# Shaping a minibinder against a Marinomonas methylamine utilization protein

The target is a methylamine utilization protein from Marinomonas. Its binding site combines strands bearing aromatic and aliphatic side chains, the neighboring loops, and an acidic tail that ends in tryptophan.

Target sequence: MRYLLVGLCSLWLQTASAEIAMQVLDQDQQPVTDAVVFVTDKAVSSPADSAVMDQIDESFVPRVLVVQKGQFVRFPNSDDIRHHVYSFSEPKSFEIKLYKGSDIAPIQFDKPGLVILGCNIHDDMIGYIFVADNEYAVKTNEQGWVTLPVEAGDSVSIWNERFVEGVDTIKRFDVGNDARQTVMLDLFPSIEVSDHSDHGSDW

Starting minibinder, 83 residues: MYKEFKKAVKKLLPDEEFEKELRKAGIPEEYFPGFRFKFKVFMLRFYQMLQYLGIEKPSEEELREAIKKALEQLKKDYKEFKQ

Every structure and outcome here is computed, and none has been measured in an experiment.

At the start, the binder's third helix supplies most of the interface, from Phe37 on the target's strands to Tyr52 near target Phe188. Its first helix lies against the tail. Each candidate makes one or two swaps in the parent sequence, meaning the best design so far, and replaces it only if predicted binding improves.

## The tail and the long face of helix 3

The first candidate is Lys6→Ile/Gln48→Phe. In the parent sequence, Lys6 forms a salt bridge with target Asp124 and leans on Trp203, while Gln48 rests against target Phe188 and Ile191. Predicted binding is far weaker, and the swaps are dropped. The binder can no longer be placed reliably, so there are no new contacts to read. A lost charge pair or crowding by the new ring could be responsible.

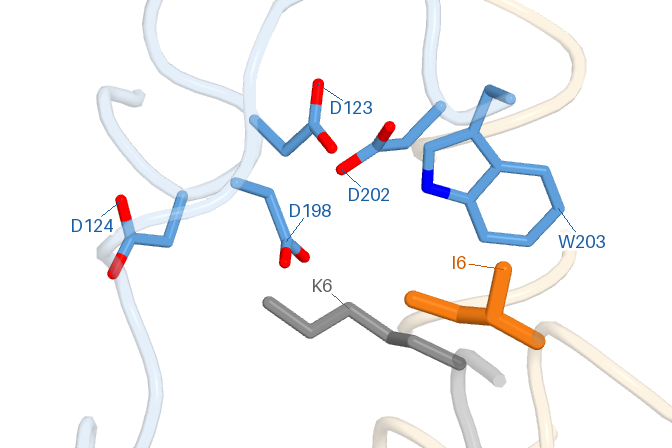
Lys6→Ile, with the old side chain in gray, the new one in orange, and target residues including Asp124 and Trp203 in blue. Here and below, any dashes link polar atoms that lie close in one sampled model; some don't hold up in repeat predictions, and the text doesn't count them.

Next comes Val41→Phe, at a helix 3 position that only grazes target Ile126. This time predicted binding is stronger, and Phe41 enters the parent sequence. The ring lies against target Ile116, Ile126 and Val167. It probably fills a hydrophobic space that valine is too short to reach across.

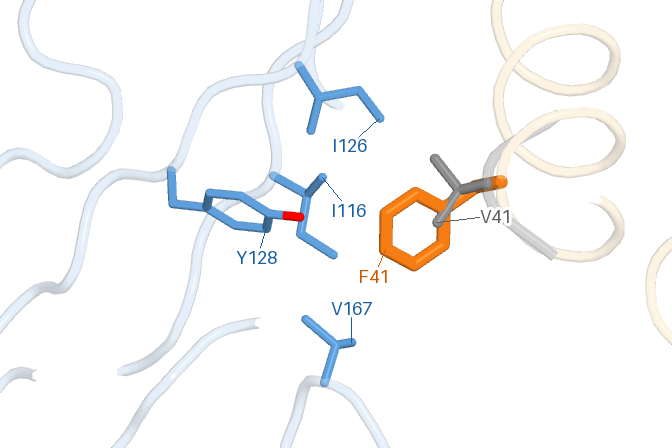
Val41→Phe beside target Ile116, Ile126, Tyr128 and Val167.

Arg45→Leu/Tyr52→Leu changes two residues farther along the helix. Arg45 donates a hydrogen bond to the backbone of target Glu161 and touches Val167. Tyr52 sits among target Val164, Asp186, Phe188 and Pro189, and hydrogen-bonds to Asp186. The pair makes predicted binding much weaker and is discarded. No trustworthy arrangement of the complex emerges. Leucine's side chain can make neither hydrogen bond, which may explain the loss, though the two swaps cannot be judged separately.

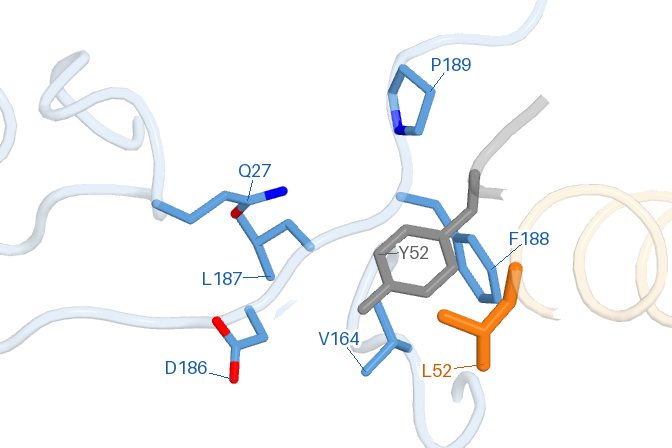
Tyr52→Leu near target Val164, Asp186, Phe188 and Pro189.

In Asp15→Glu/Phe37→Met, the original aspartate, in helix 2, just brushes target Trp203, while Phe37 covers target Tyr86, Ile116, Leu117, Gly118 and Ile126. Binding is predicted to be weaker, so the parent sequence stands. Glu15 finds no lasting partner, and Met37 keeps only Leu117 and Gly118. A slim, flexible chain plausibly covers this surface less well than a flat ring, although Glu15 could also contribute.

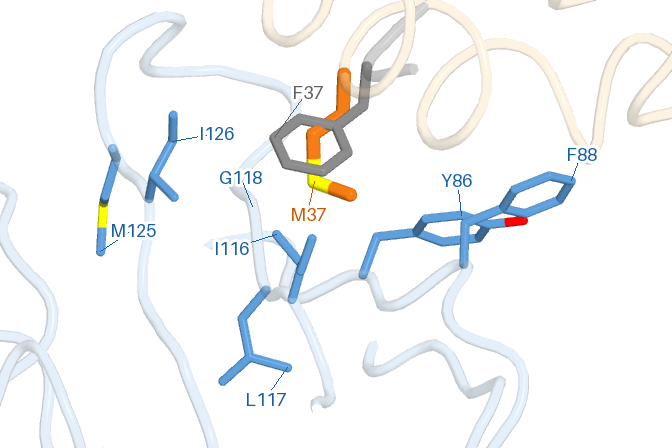
Phe37→Met with target Tyr86, Ile116, Leu117, Gly118 and Ile126.

Tyr52→Phe removes just the hydroxyl that bonds to target Asp186. The result is far weaker predicted binding, and tyrosine stays. Phe52 still touches target Val164, Phe188 and Pro189 and adds Leu187, but it loses Asp186. Since the ring remains well surrounded, the polar link seems to be a large part of what tyrosine offers.

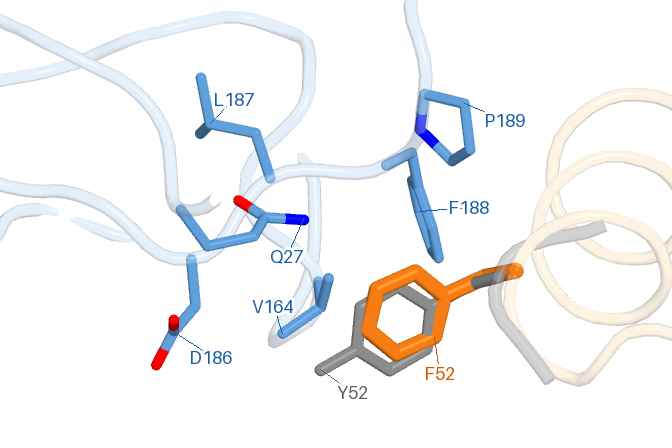
Tyr52→Phe among target Val164, Asp186, Leu187, Phe188 and Pro189.

Phe37→Asp puts a short acid in place of the ring that spans target Tyr86, Ile116 to Gly118, and Ile126. Predicted binding weakens sharply, and the swap is set aside. Asp37 touches Tyr86 and hydrogen-bonds to it and to the backbone of target Cys119. Binder Arg45 also gains a salt bridge to target Glu161 and contact with Phe188. These additions apparently cannot repay the lost hydrophobic cover and the cost of stripping water from a charge.

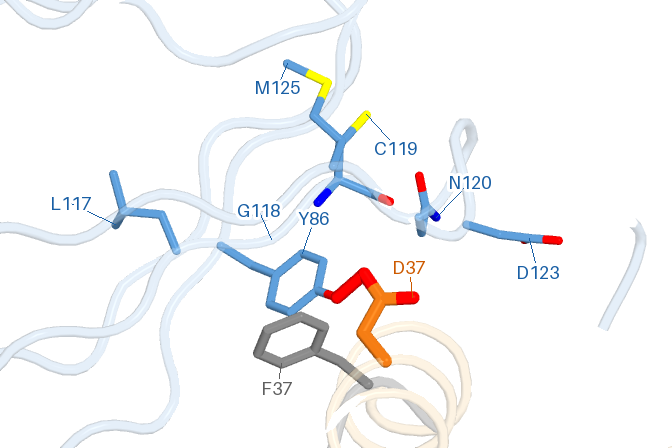
Phe37→Asp near target Tyr86, Leu117, Gly118 and Cys119.

With Tyr52→Lys, a flexible, positively charged chain replaces the ring and hydroxyl beside target Asp186. Predicted binding comes out weaker than for the parent sequence, which is retained, but the drop is smaller than with phenylalanine. Lys52 forms a salt bridge with Asp186, bonds to the backbone of Leu187, and touches Val164 and Phe188. Together, the variants suggest that a polar partner for Asp186 matters, and that tyrosine does best by carrying one on a ring.

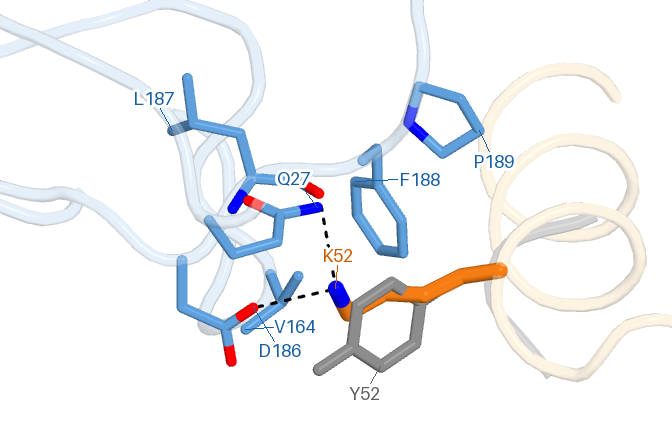
Tyr52→Lys with target Val164, Asp186, Leu187 and Phe188.

## Helices 1 and 2 beside the acidic tail

Lys3→Arg/Val9→Asn alters a lysine with no persistent target contact and a valine resting on target Trp203. Predicted binding is essentially unchanged, and neither swap is kept. Arg3 forms salt bridges with target Asp195, Asp198 and Asp202, while Asn9 still meets Trp203. Charge pairs on an exposed, possibly mobile tail may be worth little, or the two swaps may offset each other.

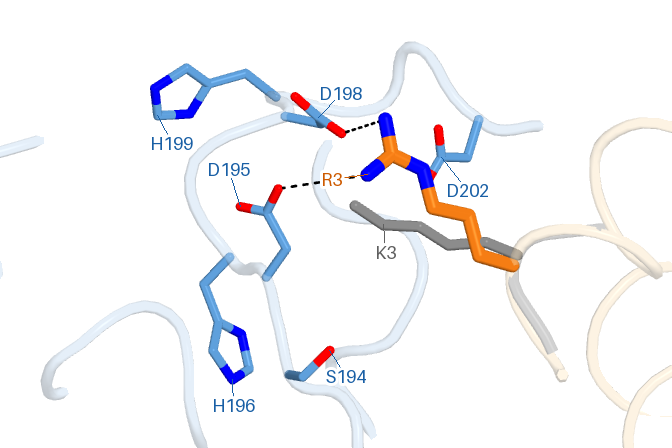
Lys3→Arg alongside target Asp195, Asp198 and Asp202.

Lys3→Tyr/Lys6→Glu changes the same free lysine along with Lys6, which in this parent pairs with target Asp124 and Asp202 and touches Trp203. The candidate has weaker predicted binding and is passed over. Tyr3 hardly reaches target Asp195, and Glu6 sits close to the like charges of Asp123 and Asp124. Binder Val9 and Lys10 lose target Trp203, which binder Phe5 now touches. Repulsion at position 6 may be shifting the helix, though that swap is not tested alone.

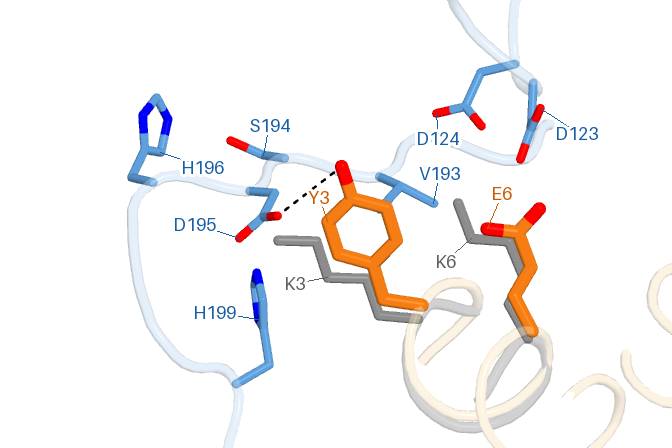
Lys3→Tyr/Lys6→Glu near target Asp123, Asp124 and Asp195.

Asp15→Met places a longer, nonpolar chain where aspartate skims target Trp203. Predicted binding holds about level, so Asp15 remains. Met15 lies against target Asp202 and Trp203, and binder Leu13 and Phe18 also engage that tryptophan, while Lys6 and Val9 let go of it. The binder seems to trade one hold on the tail for another of similar value.

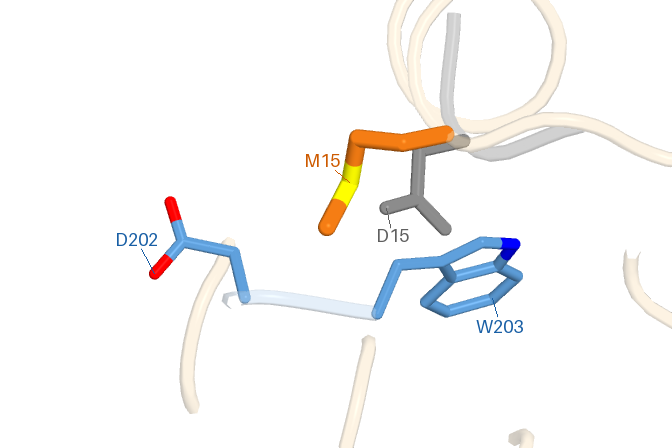
Asp15→Met beside target Asp202 and Trp203.

## The central strands and the edges of the site

Phe41→Val/Gln51→Leu removes the ring that contacts target Ile116, Ile126 and Val167, and replaces a glutamine in faint contact with target Pro189. Predicted binding weakens, leaving the parent sequence in place. Leu51 settles on Pro189 and Ile191, and binder Gln48 bonds to the Pro189 backbone, but Val41 scarcely reaches Ile126. Given the earlier single swap at position 41, the missing ring is the likely cause.

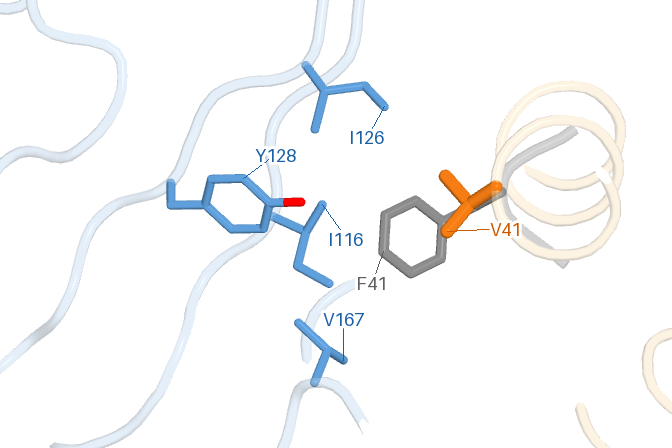
Phe41→Val with target Ile116, Ile126, Tyr128 and Val167.

Lys38→Phe changes a helix 3 residue that touches target Phe88 in the starting design but has no stable contact in the current parent. Stronger predicted binding follows, and Phe38 is carried forward. Its ring meets target Tyr86, Ser87, Phe88, Ile116 and Leu117, probably burying a largely nonpolar patch that suits lysine poorly. Neighboring Phe37 gives up Ile116 and gains target Asp123 and Met125, while binder Tyr31 reaches target Glu95. The salt bridge from binder Lys6 to target Asp124 disappears, suggesting that it is dispensable here.

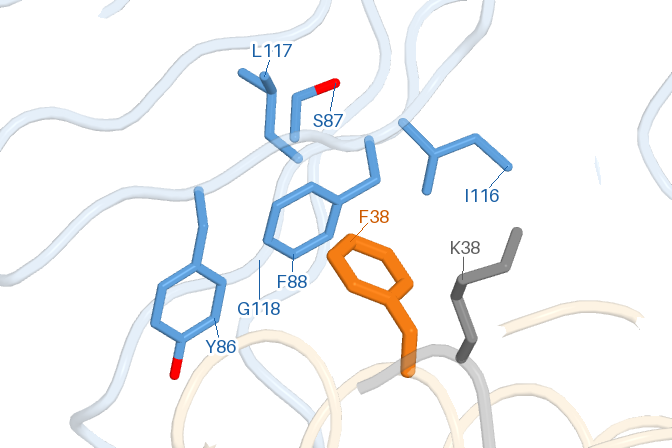
Lys38→Phe among target Tyr86, Ser87, Phe88, Ile116 and Leu117.

Back at the tail, Lys3→Glu reverses the charge of a residue that now lightly touches target Ser197 and Asp198. There is no appreciable change in predicted binding, and Lys3 is retained. Glu3 makes only glancing contact with target Ser201, which fits a position too peripheral for its charge to matter much.

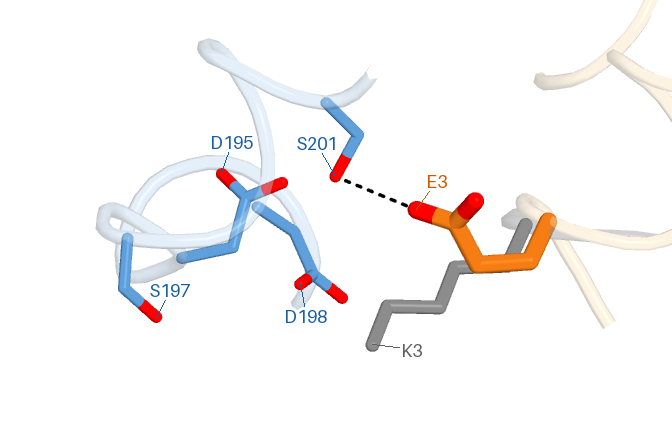
Lys3→Glu near target Asp195, Ser197, Asp198 and Ser201.

Gly34→Val/Met43→Phe enlarges two helix 3 residues with marginal contacts, Gly34 to target Tyr86 and Phe88, and Met43 to target Trp203. Predicted binding is much weaker, and both swaps are dropped. Val34 now presses on Tyr86 and Phe43 on Trp203, but binder Phe38 loses Tyr86 and Ile116, and Arg45 loses target Val167. One helical turn from Phe38, the branched valine may obstruct that ring, although Phe43 could share the blame.

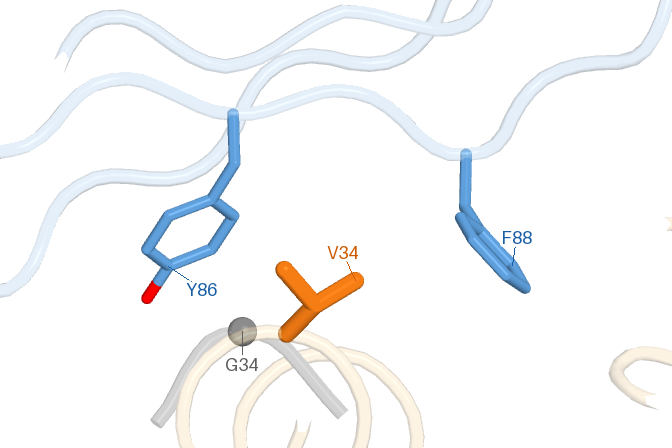
Gly34→Val beside target Tyr86 and Phe88.

Pro28→Ser/Glu80→Arg replaces a loop proline that makes no regular contact and a helix 4 glutamate at the fringe of target Glu90. The pair gives stronger predicted binding, and both swaps join the parent sequence. Ser28 also stays clear of the target, while Arg80 lies along Glu90 and hydrogen-bonds to the backbone of target Phe88. Exchanging an acid for a long, positive donor near Glu90 is a plausible benefit, but an effect of serine on the binder's loop cannot be excluded.

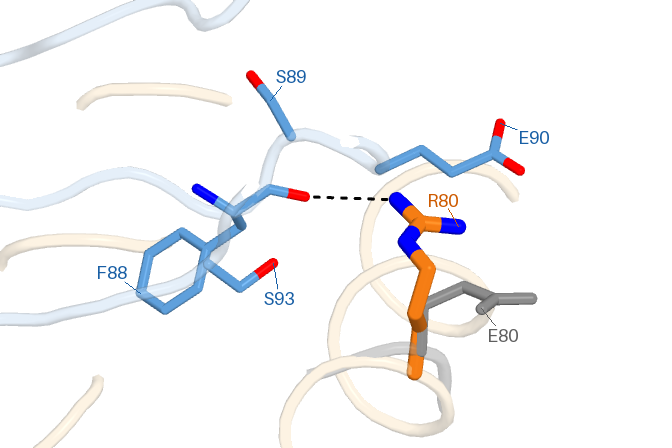
Glu80→Arg with target Phe88, Ser89, Glu90 and Ser93.

Phe38→Lys restores the starting residue where the ring covers target Tyr86 to Phe88, Ile116 and Leu117. Predicted binding becomes far weaker, so Phe38 stays. Lys38 touches only Phe88. Binder Phe37 regains target Ile116 and Lys6 regains its bridge to target Asp124, but these do not compensate. The reversal supports the idea that covering this patch matters.

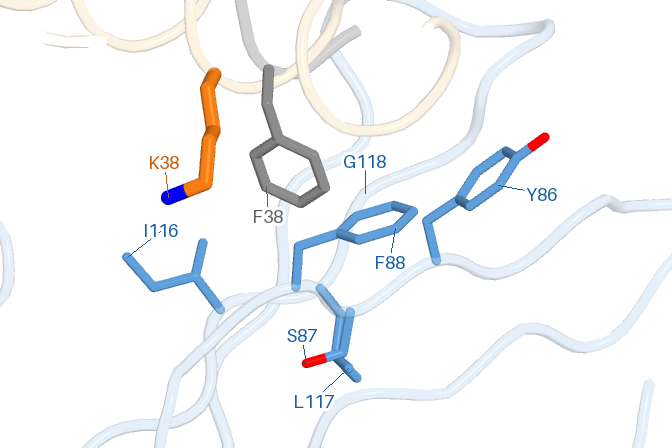
Phe38→Lys near target Tyr86, Ser87, Phe88, Ile116 and Leu117.

## The whole interface

The best design carries Pro28→Ser/Lys38→Phe/Val41→Phe/Glu80→Arg. Its predicted binding is far stronger than that of the starting design, and its interface is modelled with confidence.

Final sequence: MYKEFKKAVKKLLPDEEFEKELRKAGISEEYFPGFRFFFKFFMLRFYQMLQYLGIEKPSEEELREAIKKALEQLKKDYKRFKQ

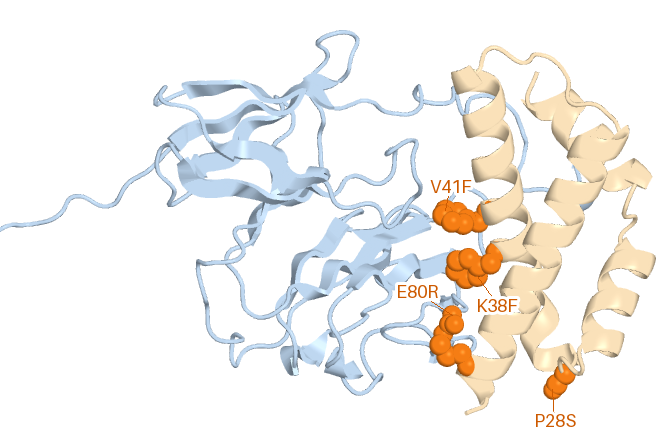
The final complex, with the target in pale blue, the binder in pale orange, and side chains that differ from the start as orange spheres.

The predictions favor a binder whose third helix presents aromatic rings at positions 37, 38 and 41 to the target surface around Tyr86, Phe88, Ile116 and Ile126. At binder position 52 they favor tyrosine, which combines packing against target Val164 and Phe188 with a hydrogen bond to Asp186. Arg80 beside target Glu90 also looks useful, though it is tested only together with Ser28. Paired swaps likewise give tentative support for keeping binder Gly34 small and preserving Arg45 and Gln48.

The predictions disfavor smaller or charged side chains in the aromatic cluster, removal of the Tyr52 hydroxyl, and probably an acid at binder position 6, next to target Asp123 and Asp124. Extra contacts with the tail from positions 3 and 15 bring no clear computed gain. The best-supported gains come from covering the nonpolar surface of the target's strands.